The target is NrdH-redoxin from Thermoplasmata.

Target sequence: MLRTDEVLSAKPLGEDGFSTGSSKVVIYTSEGCPWCARTKQYLKSKGVSFKEINVSKNPAAIQDMIRVSGQTGTPVTVIKGQAVVGFDTARLDALLG

Starting antibody Fv, with heavy (HC) and light (LC) chains each numbered sequentially: VH: QVQLVQSGAEVKKPGSSVKVSCKASGGSISDNDVSWVRQAPGQGLEWMGWIFPEEGKTNYAQKFQGRVIITADESSNTAYMELNSLKSEDTAVYYCAKYFFKPVKKGGKTPIEEFDIWGQGTMVTVSS VL: DIVLTQTPLSLPVSLGDQASISCRSSQSLLHSNGNTYLHWYLQKPGQSPKLLIYKVSNRLSGVPDRFSGSGSGTDFTLKISRVEAEDLGVYFCSQDDKDARRTFGAGTKLELK

Predicted starting complex, target first:
């Protein structure tokens, strides 16, 4: 709940590259997760850039995901410091808009 | 428009196998998961499994574990379902279904609708 | 697996009637994010199923407003306020679980008396 990008991907991202005034979108995913795939495709269909953190490949990120979302399931999409649990296009739209 | 076109009807003997194809046009077979669902004559719908082609991962309904193999080939834009050790109760129409998003304009907004697209179905008849 | 039980299995109507179809799940379909992934399909004779309503109550564009979905938890309803000839066919409820595994109700055949 602190800083969206820096908490969720603190050391690895570090950085930036991030534009002043740009929204940053991070999605936590796992291997073989169709809801994750559906969420990524939804974001792509809306023209939204995002960083993907696959917790199956980077288990250290699980604690950051739990801290921001309060639960252990994927996907978790973080927009403007708010976590969207699961595939939830209405909440994604509200935060992207 | 994304469309799914399935291979033609098949007649098979018990103990044999069938492999049904599902070719996407107007979109990629790999973008989202593809499910296979069957419907025996006069019966309801029965989910068999899905493939997530980007990762090559599958998930099968317990009833079909050990008999079903779902694959996808990105180069041909086609998904496949193979059902082995056929029995007469496997006589059914087999459908592929793919998840899809579509922009919708309502009063100057552009929300996205969620839906799936189904192939036309492939009748597989298993008889002596 | 989650079991969906539809009632009735056959629903004879006259054109213009109101129709109501029930779908009951073996466990709550409420996800921790507050969504419910319960959907309704219509299958007309000789056709593949077509989605009408997703996530309980969201009509796809092109679906007439005489169709409405409602419910929560384990109990869900599809209503048609004035049945037209084009509405005849078999209605299925379905759900997607956390692994995107689908289950379907047995179907309700909406047919003329």
């Amino acid at each position: 709940m602190l800083r969206t990008d820096e908490v969720l991907s603190a050391k690895p991202l570090g950085e930036d590259g991030f534009s002043t005034g740009s929204s940053k979108v991070v999605i936590y995913t796992s291997e073989g997760c169709p809801w994750c795939a559906r969420t990524k495709q939804y974001l792509k269909s809306k023209g939204v850039s995002f960083k993907e953190i696959n917790v199956s490949k980077n288990p250290a990120a699980i604690q950051d995901m739990i801290r921001v979302s309060g639960q252990t399931g994927t996907p978790v999409t973080v927009i403007k410091g708010q976590a969207v649990v699961g595939f939830d296009t209405a909440r994604l739209d509200a935060l992207l808009g | 428009q994304v469309q799914l076109v399935q291979s033609g009807a098949e007649v098979k003997k018990p103990g044999s196998s069938v492999k049904v194809s599902c070719k996407a046009s107007g979109g990629s077979i790999s973008d989202n998961d593809v499910s296979w669902v069957r419907q025996a004559p006069g019966q309801g719908l029965e989910w068999m499994g899905w493939i997530f082609p980007e990762e090559g991962k599958t998930n099968y309904a317990q009833k079909f574990q050990g008999r079903v193999i779902i694959t996808a080939d990105e180069s041909s834009n086609t998904a496949y379902m193979e059902l082995n050790s056929l029995k007469s109760e496997d006589t059914a129409v087999y459908y592929c279904a793919k998840y899809f998003f579509k922009p919708v304009k309502k009063g100057g907004k552009t929300p996205i609708e969620e839906f799936d697209i189904w192939g036309q179905g492939t009748m597989v008849t298993v008889s002596s | 697996d989650i079991v969906l039980t539809q009632t009735p299995l056959s629903l004879p109507v006259s054109l213009g009637d109101q129709a109501s179809i029930s779908c009951r799940s073996s466990q709550s379909l409420l996800h921790s994010n507050g969504n419910t992934y319960l959907h309704w399909y219509l299958q007309k004779p000789g056709q593949s199923p077509k989605l009408l309503i997703y996530k309980v109550s969201n009509r796809l564009s092109g679906v007439p407003d005489r169709f409405s979905g409602s419910g929560s938890g384990t109990d869900f309803t599809l209503k048609i306020s004035r049945v037209e000839a084009e509405d005849l066919g078999v209605y299925f409820c379905s759900q997607d679980d956390k692994d995107a595994r689908r289950t379907f109700g047995a179907g309700t055949k909406l047919e003329l008396k």

Every structure and binding effect described here is a computer prediction, not a measurement.

## LC Asp96Trp

In CDR-L3, LC Asp96 lies against the target's Trp35 and forms a salt bridge with its Arg38. With tryptophan here, the variant scores below the starting design. It has no reliable docked structure, so its contacts are unknown, but the large ring may be hard to fit beside Trp35.

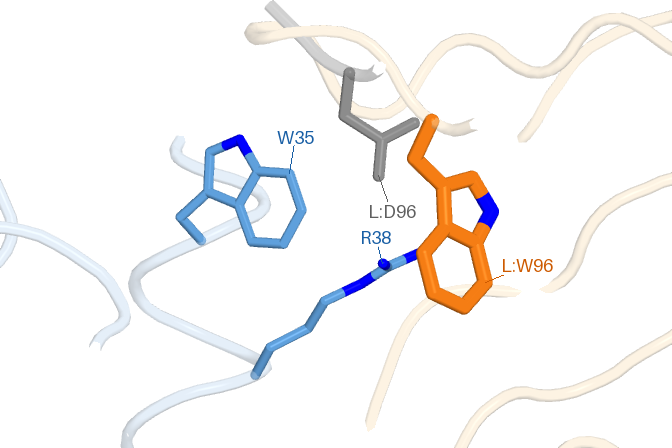
LC Asp96Trp beside target Trp35 and Arg38, with the old side chain in gray, the new one in orange and the target in blue. Here and below, any dashes link polar atoms that lie close in one sampled model; the text follows the consensus of the predictions, so the two can differ.

## LC Ala100Leu

LC Ala100, also in CDR-L3, touches Pro34 and Trp35 on a target helix. Leucine makes the modelled interaction much stronger, and this variant becomes the best design so far.

Leucine keeps both contacts and also reaches target Arg38, probably filling space that a methyl group leaves open. The wider interface shifts too. HC Phe52 meets Arg38, and HC Glu54 gains a hydrogen bond to target Gln41 and a salt bridge with Lys44. HC Glu55 no longer sits near the like charge of target Glu31. These gains appear to outweigh losing the LC Asp96 salt bridge and a hydrogen bond from HC Glu114 to target Thr89.

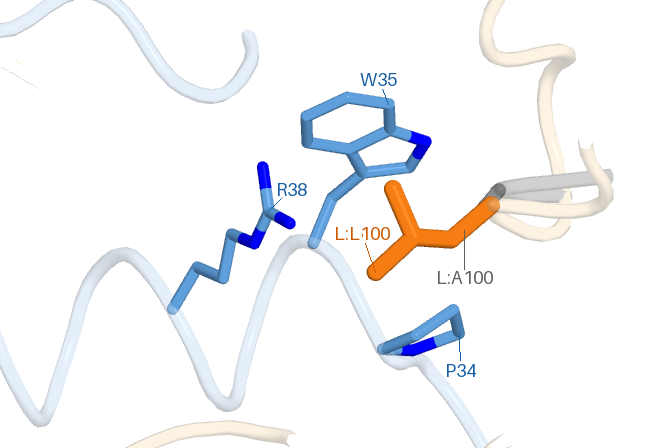
LC Ala100Leu with target Pro34, Trp35 and Arg38.

## HC Asp33Tyr

HC Asp33 in CDR-H1 makes a salt bridge with target Arg38. The tyrosine variant scores far below the best design so far and yields no dependable model of the complex. Tyrosine both removes the charge and adds bulk, and this mutation alone cannot separate the two effects.

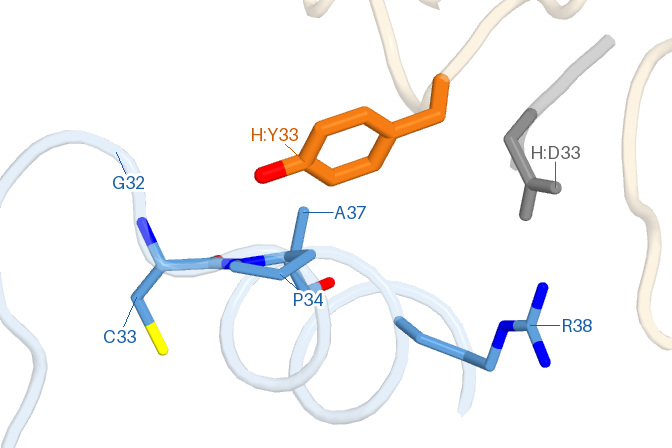
HC Asp33Tyr near target Gly32, Cys33, Pro34, Ala37 and Arg38.

## LC Asn33Met

In CDR-L1, LC Asn33 rests on Val85, a target strand residue, and hydrogen bonds to its backbone. Methionine leaves the modelled interaction essentially unchanged and is not kept. It still touches Val85 but gives up the hydrogen bond, while LC Tyr37 gains contact with target Phe87. The extra nonpolar contact may roughly repay the lost bond.

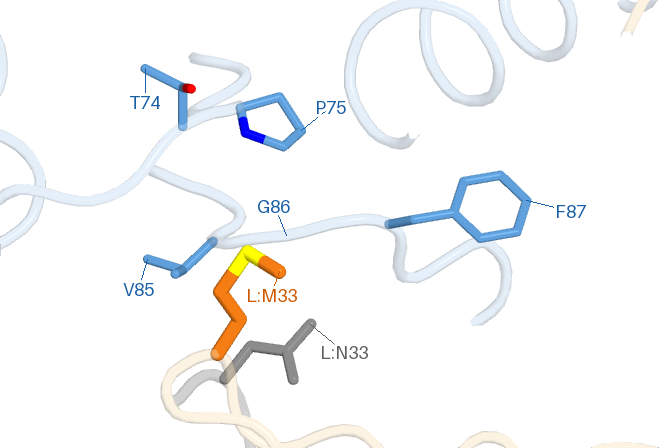
LC Asn33Met among target Thr74, Pro75, Val85, Gly86 and Phe87.

## HC Asp33Asn

This mutation replaces HC Asp33, the salt-bridge partner of target Arg38, with a neutral amide of nearly the same shape. The modelled interaction gets much weaker, and the binder cannot be placed with confidence. Since asparagine adds almost no bulk, the missing negative charge is the likeliest explanation for both variants at this position.

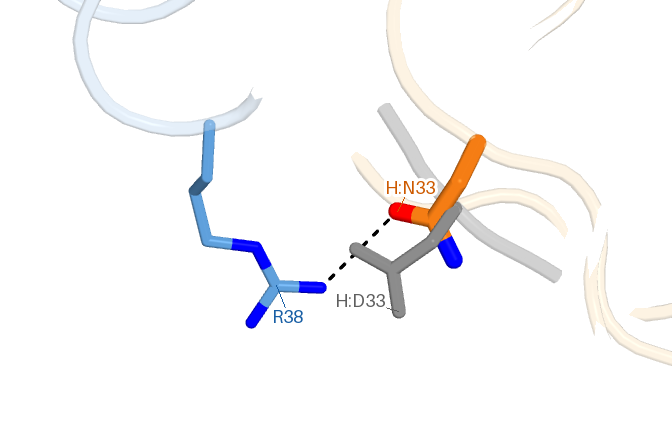
HC Asp33Asn next to target Arg38.

## HC Tyr99Arg

The ring of HC Tyr99 in CDR-H3 lies against target Arg38. Arginine in its place scores far below the best design so far. No trustworthy pose emerges, but a plausible reason is that the mutation removes an aromatic surface suited to Arg38 and puts a second positive charge beside it.

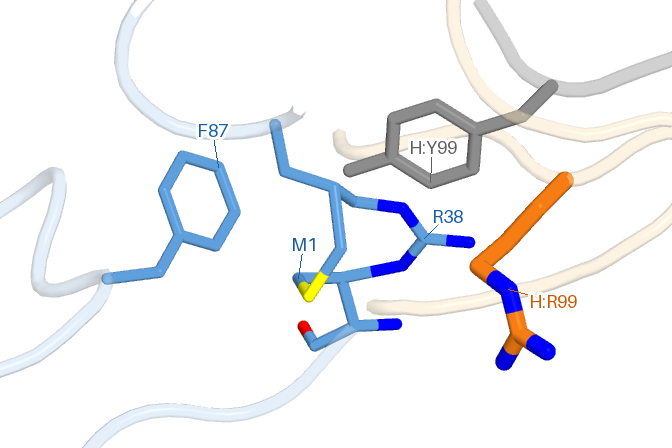
HC Tyr99Arg with target Met1, Arg38 and Phe87.

## LC Leu100Pro

LC Leu100 spans target Pro34, Trp35 and Arg38. Changing it to proline weakens the modelled interaction, so leucine stays.

Proline holds no consistent contact with the target. LC Tyr37 trades Trp35 for Phe87, HC Glu55 leaves Ala37, and HC Glu54 loses its hydrogen bond to Gln41, although LC Asp96 regains its salt bridge with Arg38. The compact ring probably lacks leucine's reach and may also reshape the loop.

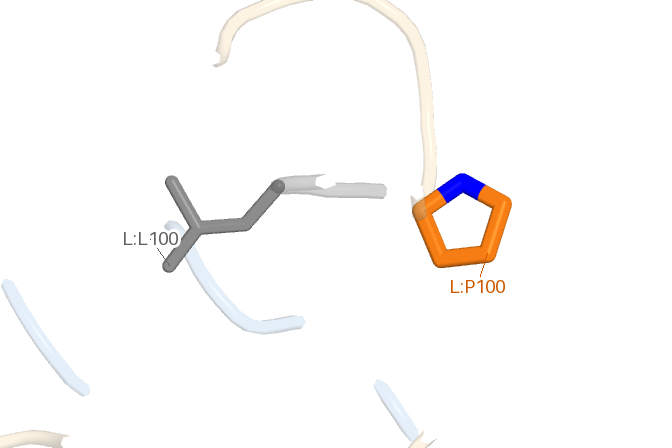
LC Leu100Pro, with the earlier binder overlaid on the new pose and no target residue near enough to draw.

## HC Phe52Tyr

HC Phe52 in CDR-H2 covers target Pro34, Ala37 and Arg38. Tyrosine adds only a hydroxyl, yet the variant scores far below the best design so far.

Of the ring's three contacts, only Ala37 remains. HC Glu54 loses both Gln41 and Lys44, and HC Asn32 leaves Gln41. HC Glu55 and HC Lys57 contact target Gly32, with Glu55 again close to the negative Glu31. The hydroxyl seems to have no room against this helix, which would displace the ring and its loop.

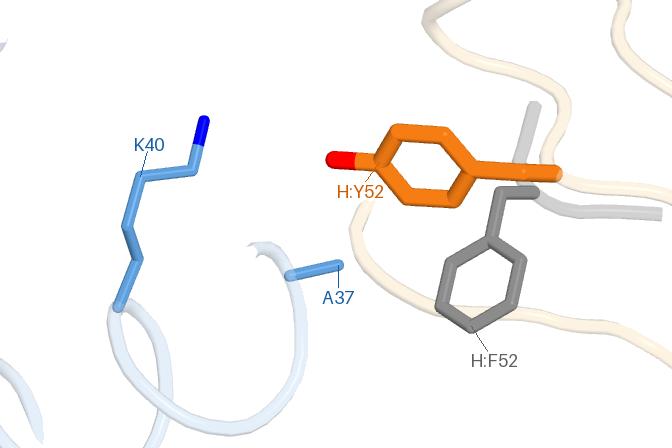
HC Phe52Tyr near target Ala37 and Lys40, with the earlier binder overlaid on the new pose.

## HC Gly108Phe

HC Gly108 sits in the long CDR-H3 and makes no lasting contact with the target. With phenylalanine, the modelled interaction is much weaker and the docking is uncertain. Contacts do not explain this result. Glycine allows backbone angles that other residues resist, so the loop may depend on it for its shape.

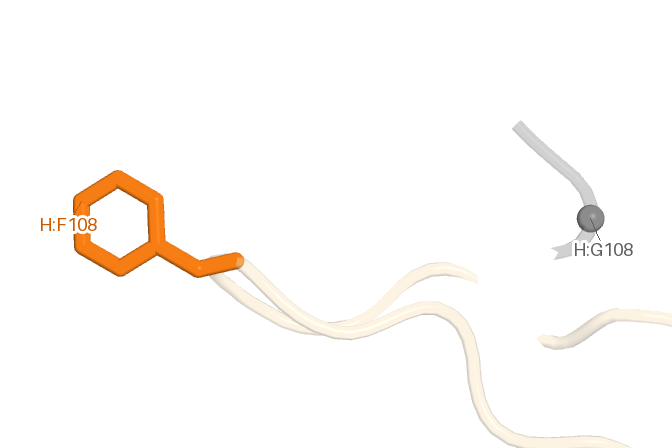
HC Gly108Phe, with the variant overlaid on the earlier design's pose and no target residue near enough to draw.

## LC Arg102His

LC Arg102 in CDR-L3 holds a positive charge close to target Arg38. The histidine variant scores about level with the best design so far and is set aside. Histidine only grazes Arg38. Removing the like charge brings no clear benefit, suggesting that the repulsion is small or that its relief is offset elsewhere.

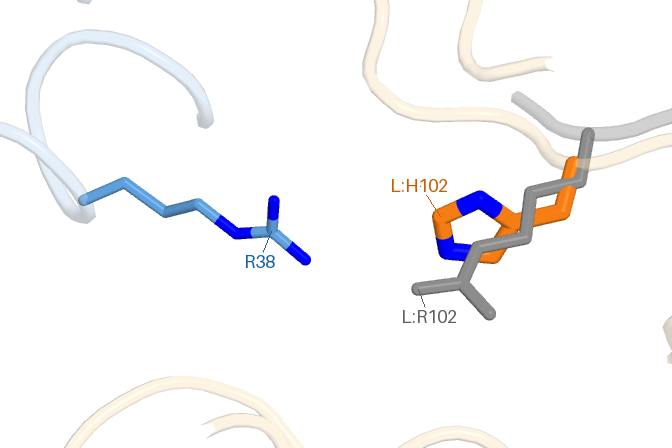
LC Arg102His beside target Arg38.

## LC Asp96Leu

In the best design so far, LC Asp96 touches target Trp35 but no longer pairs with Arg38. Leucine makes no appreciable difference to the modelled interaction, and aspartate is retained.

Leucine preserves the Trp35 contact, while LC Asn33 loses its hydrogen bond to target Val85. The charge at LC 96 thus looks dispensable here, unlike that at HC 33. Size may explain the weaker tryptophan variant, though that one was made from the starting design, where it also removed a salt bridge.

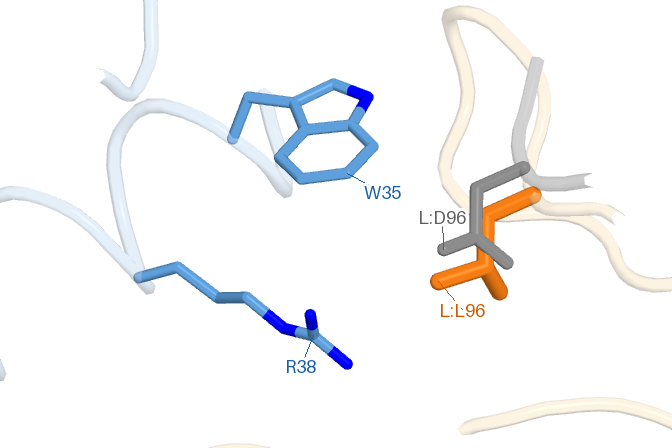
LC Asp96Leu with target Trp35 and Arg38.

## HC Gly108Leu

This variant puts a branched aliphatic side chain on HC Gly108, which has no stable target partner. It scores far below the best design so far.

Leucine does reach target Lys46, touching it and making a hydrogen bond through its own backbone, and the LC Asp96 salt bridge returns. However, LC Asp96 and LC Lys98 both lose their contacts with target Trp35. Together with the phenylalanine result, this suggests that bulk here alters CDR-H3 and unsettles the whole pose.

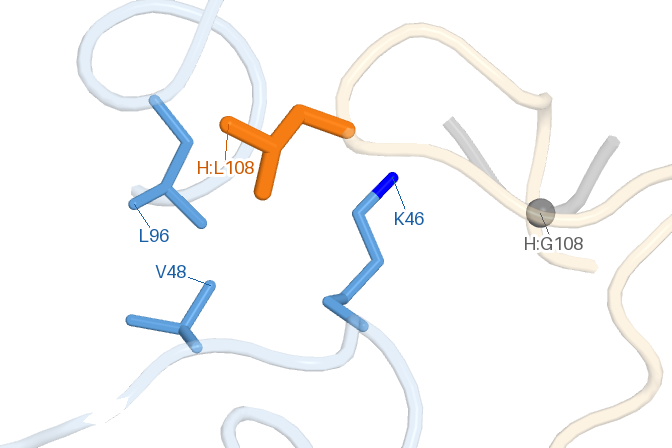
HC Gly108Leu near target Lys46, Val48 and Leu96, with the earlier binder overlaid on the new pose.

## LC Leu100Val

Valine shortens LC Leu100, which contacts target Pro34, Trp35 and Arg38, by one carbon. The modelled interaction becomes much weaker.

Valine keeps Pro34 and Trp35 but falls short of Arg38. HC Glu54 loses its hydrogen bond to Gln41, while HC Asp31 touches Gln41 and LC Asp96 pairs with Arg38 again. Alanine, proline and valine all miss Arg38 and all score below leucine, so reach probably matters as well as hydrophobicity.

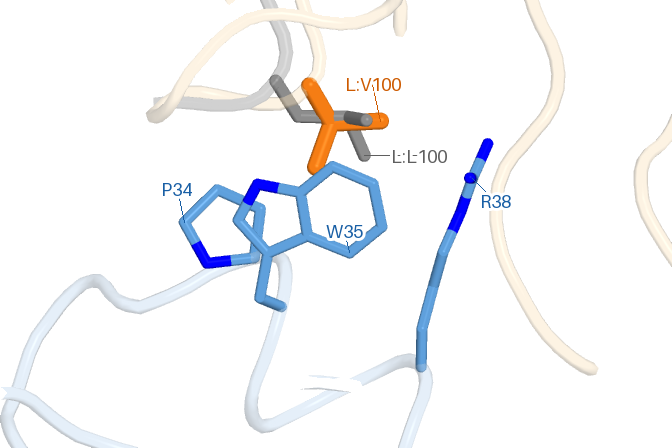
LC Leu100Val against target Pro34, Trp35 and Arg38.

## HC Ile112Phe

HC Ile112 in CDR-H3 leans on Tyr42 and Lys46, one turn apart on the target helix. Phenylalanine scores above the best design so far, and the mutation is carried forward with LC Ala100Leu. The ring keeps the same two partners, so new contacts do not clearly account for the gain. Its broad face may fit better against the tyrosine ring and the lysine's hydrocarbon stem.

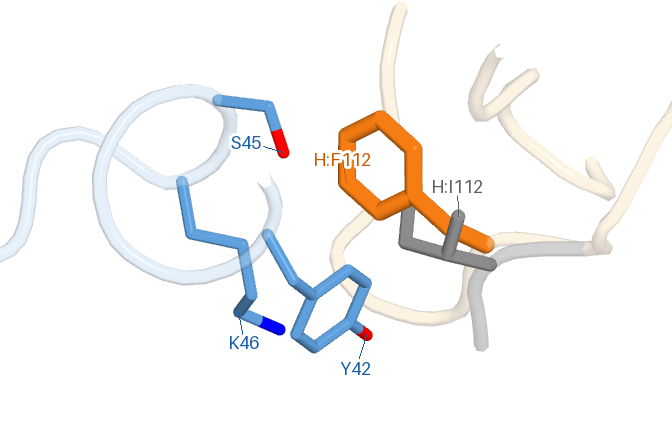
HC Ile112Phe beside target Tyr42, Ser45 and Lys46.

## LC Asn33Trp

LC Asn33 contacts target Val85 and hydrogen bonds to its backbone. With tryptophan, the modelled interaction gets much stronger, making this the best design so far.

The indole stretches across target Trp35, Val85, Gly86 and Phe87, and the residue now hydrogen bonds to the Phe87 backbone. LC Tyr37 also gains contact with Phe87, and HC Phe101 with Ser45. Methionine produced the same Tyr37 contact without a benefit, so the likely advantage is tryptophan's combination of wide coverage and a hydrogen bond.

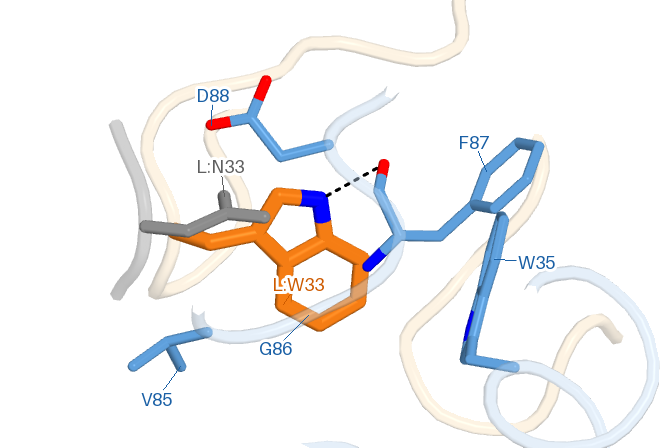
LC Asn33Trp with target Trp35, Val85, Gly86, Phe87 and Asp88.

## LC Lys98Trp

LC Lys98 in CDR-L3 hydrogen bonds to target Trp35 through its own backbone. The tryptophan variant scores about the same as the best design so far and is not adopted. The hydrogen bond persists and the ring finds no new partner, as expected where the main chain does the work.

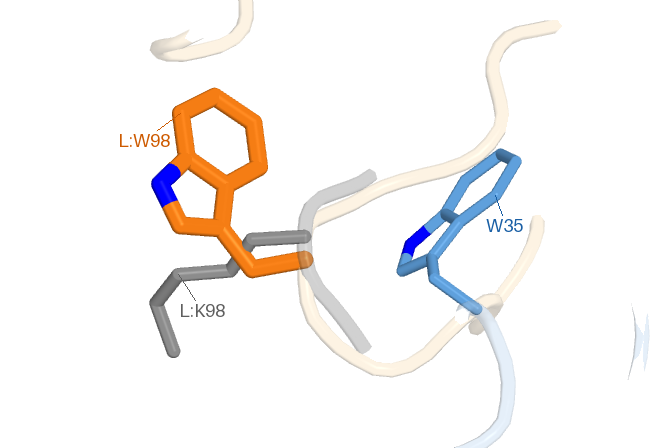
LC Lys98Trp next to target Trp35.

## The resulting design

The best design overall carries HC Ile112Phe and LC Asn33Trp/Ala100Leu. It scores far above the starting design, and its interface is predicted with confidence.

Final sequence: VH: QVQLVQSGAEVKKPGSSVKVSCKASGGSISDNDVSWVRQAPGQGLEWMGWIFPEEGKTNYAQKFQGRVIITADESSNTAYMELNSLKSEDTAVYYCAKYFFKPVKKGGKTPFEEFDIWGQGTMVTVSS VL: DIVLTQTPLSLPVSLGDQASISCRSSQSLLHSWGNTYLHWYLQKPGQSPKLLIYKVSNRLSGVPDRFSGSGSGTDFTLKISRVEAEDLGVYFCSQDDKDLRRTFGAGTKLELK

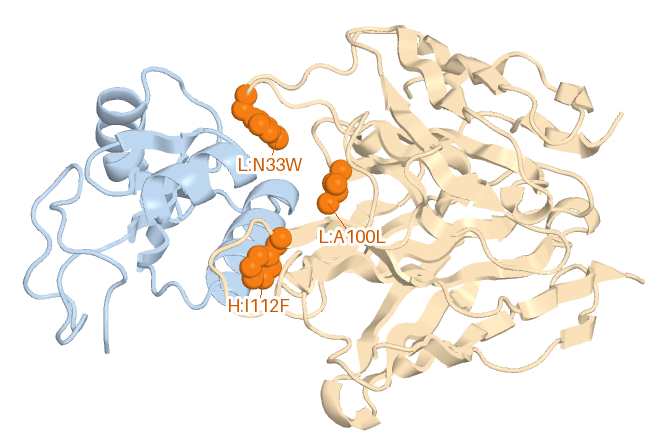
The whole final complex, with the target in pale blue, the binder in pale orange and the side chains that differ from the start as orange spheres.

## What this target wants

The predictions favor a binder built around target Pro34, Trp35 and Arg38. Arg38 is best met by a negative charge at HC 33, an aromatic ring at HC 99, phenylalanine at HC 52 and leucine at LC 100, which spans all three residues. The two arrangements with the clearest gains both extend a nonpolar side chain over Trp35 and its neighbors: leucine at LC 100, and tryptophan at LC 33, which links Trp35 to Val85, Gly86 and Phe87. Further along the helix, target Tyr42 and Lys46 favor phenylalanine over isoleucine at HC 112.

Polar contacts support this core. HC Glu54 engages target Gln41 and Lys44, and the backbone of LC 97 and LC 98 hydrogen bonds to Trp35, though these bonds are not tested in isolation. Leucine at LC 96, tryptophan at LC 98 and histidine at LC 102 are tolerated without a predicted gain.

The models argue against neutralizing HC Asp33, placing arginine at HC 99, adding a hydroxyl to HC Phe52, shortening LC Leu100, or putting bulk at HC Gly108 or tryptophan at LC 96. The salt bridge from LC Asp96 to Arg38 is a poor guide, since it returns in several weaker variants. Added size is favored where it covers more of the target while leaving the contacts around Trp35 and Arg38 in place.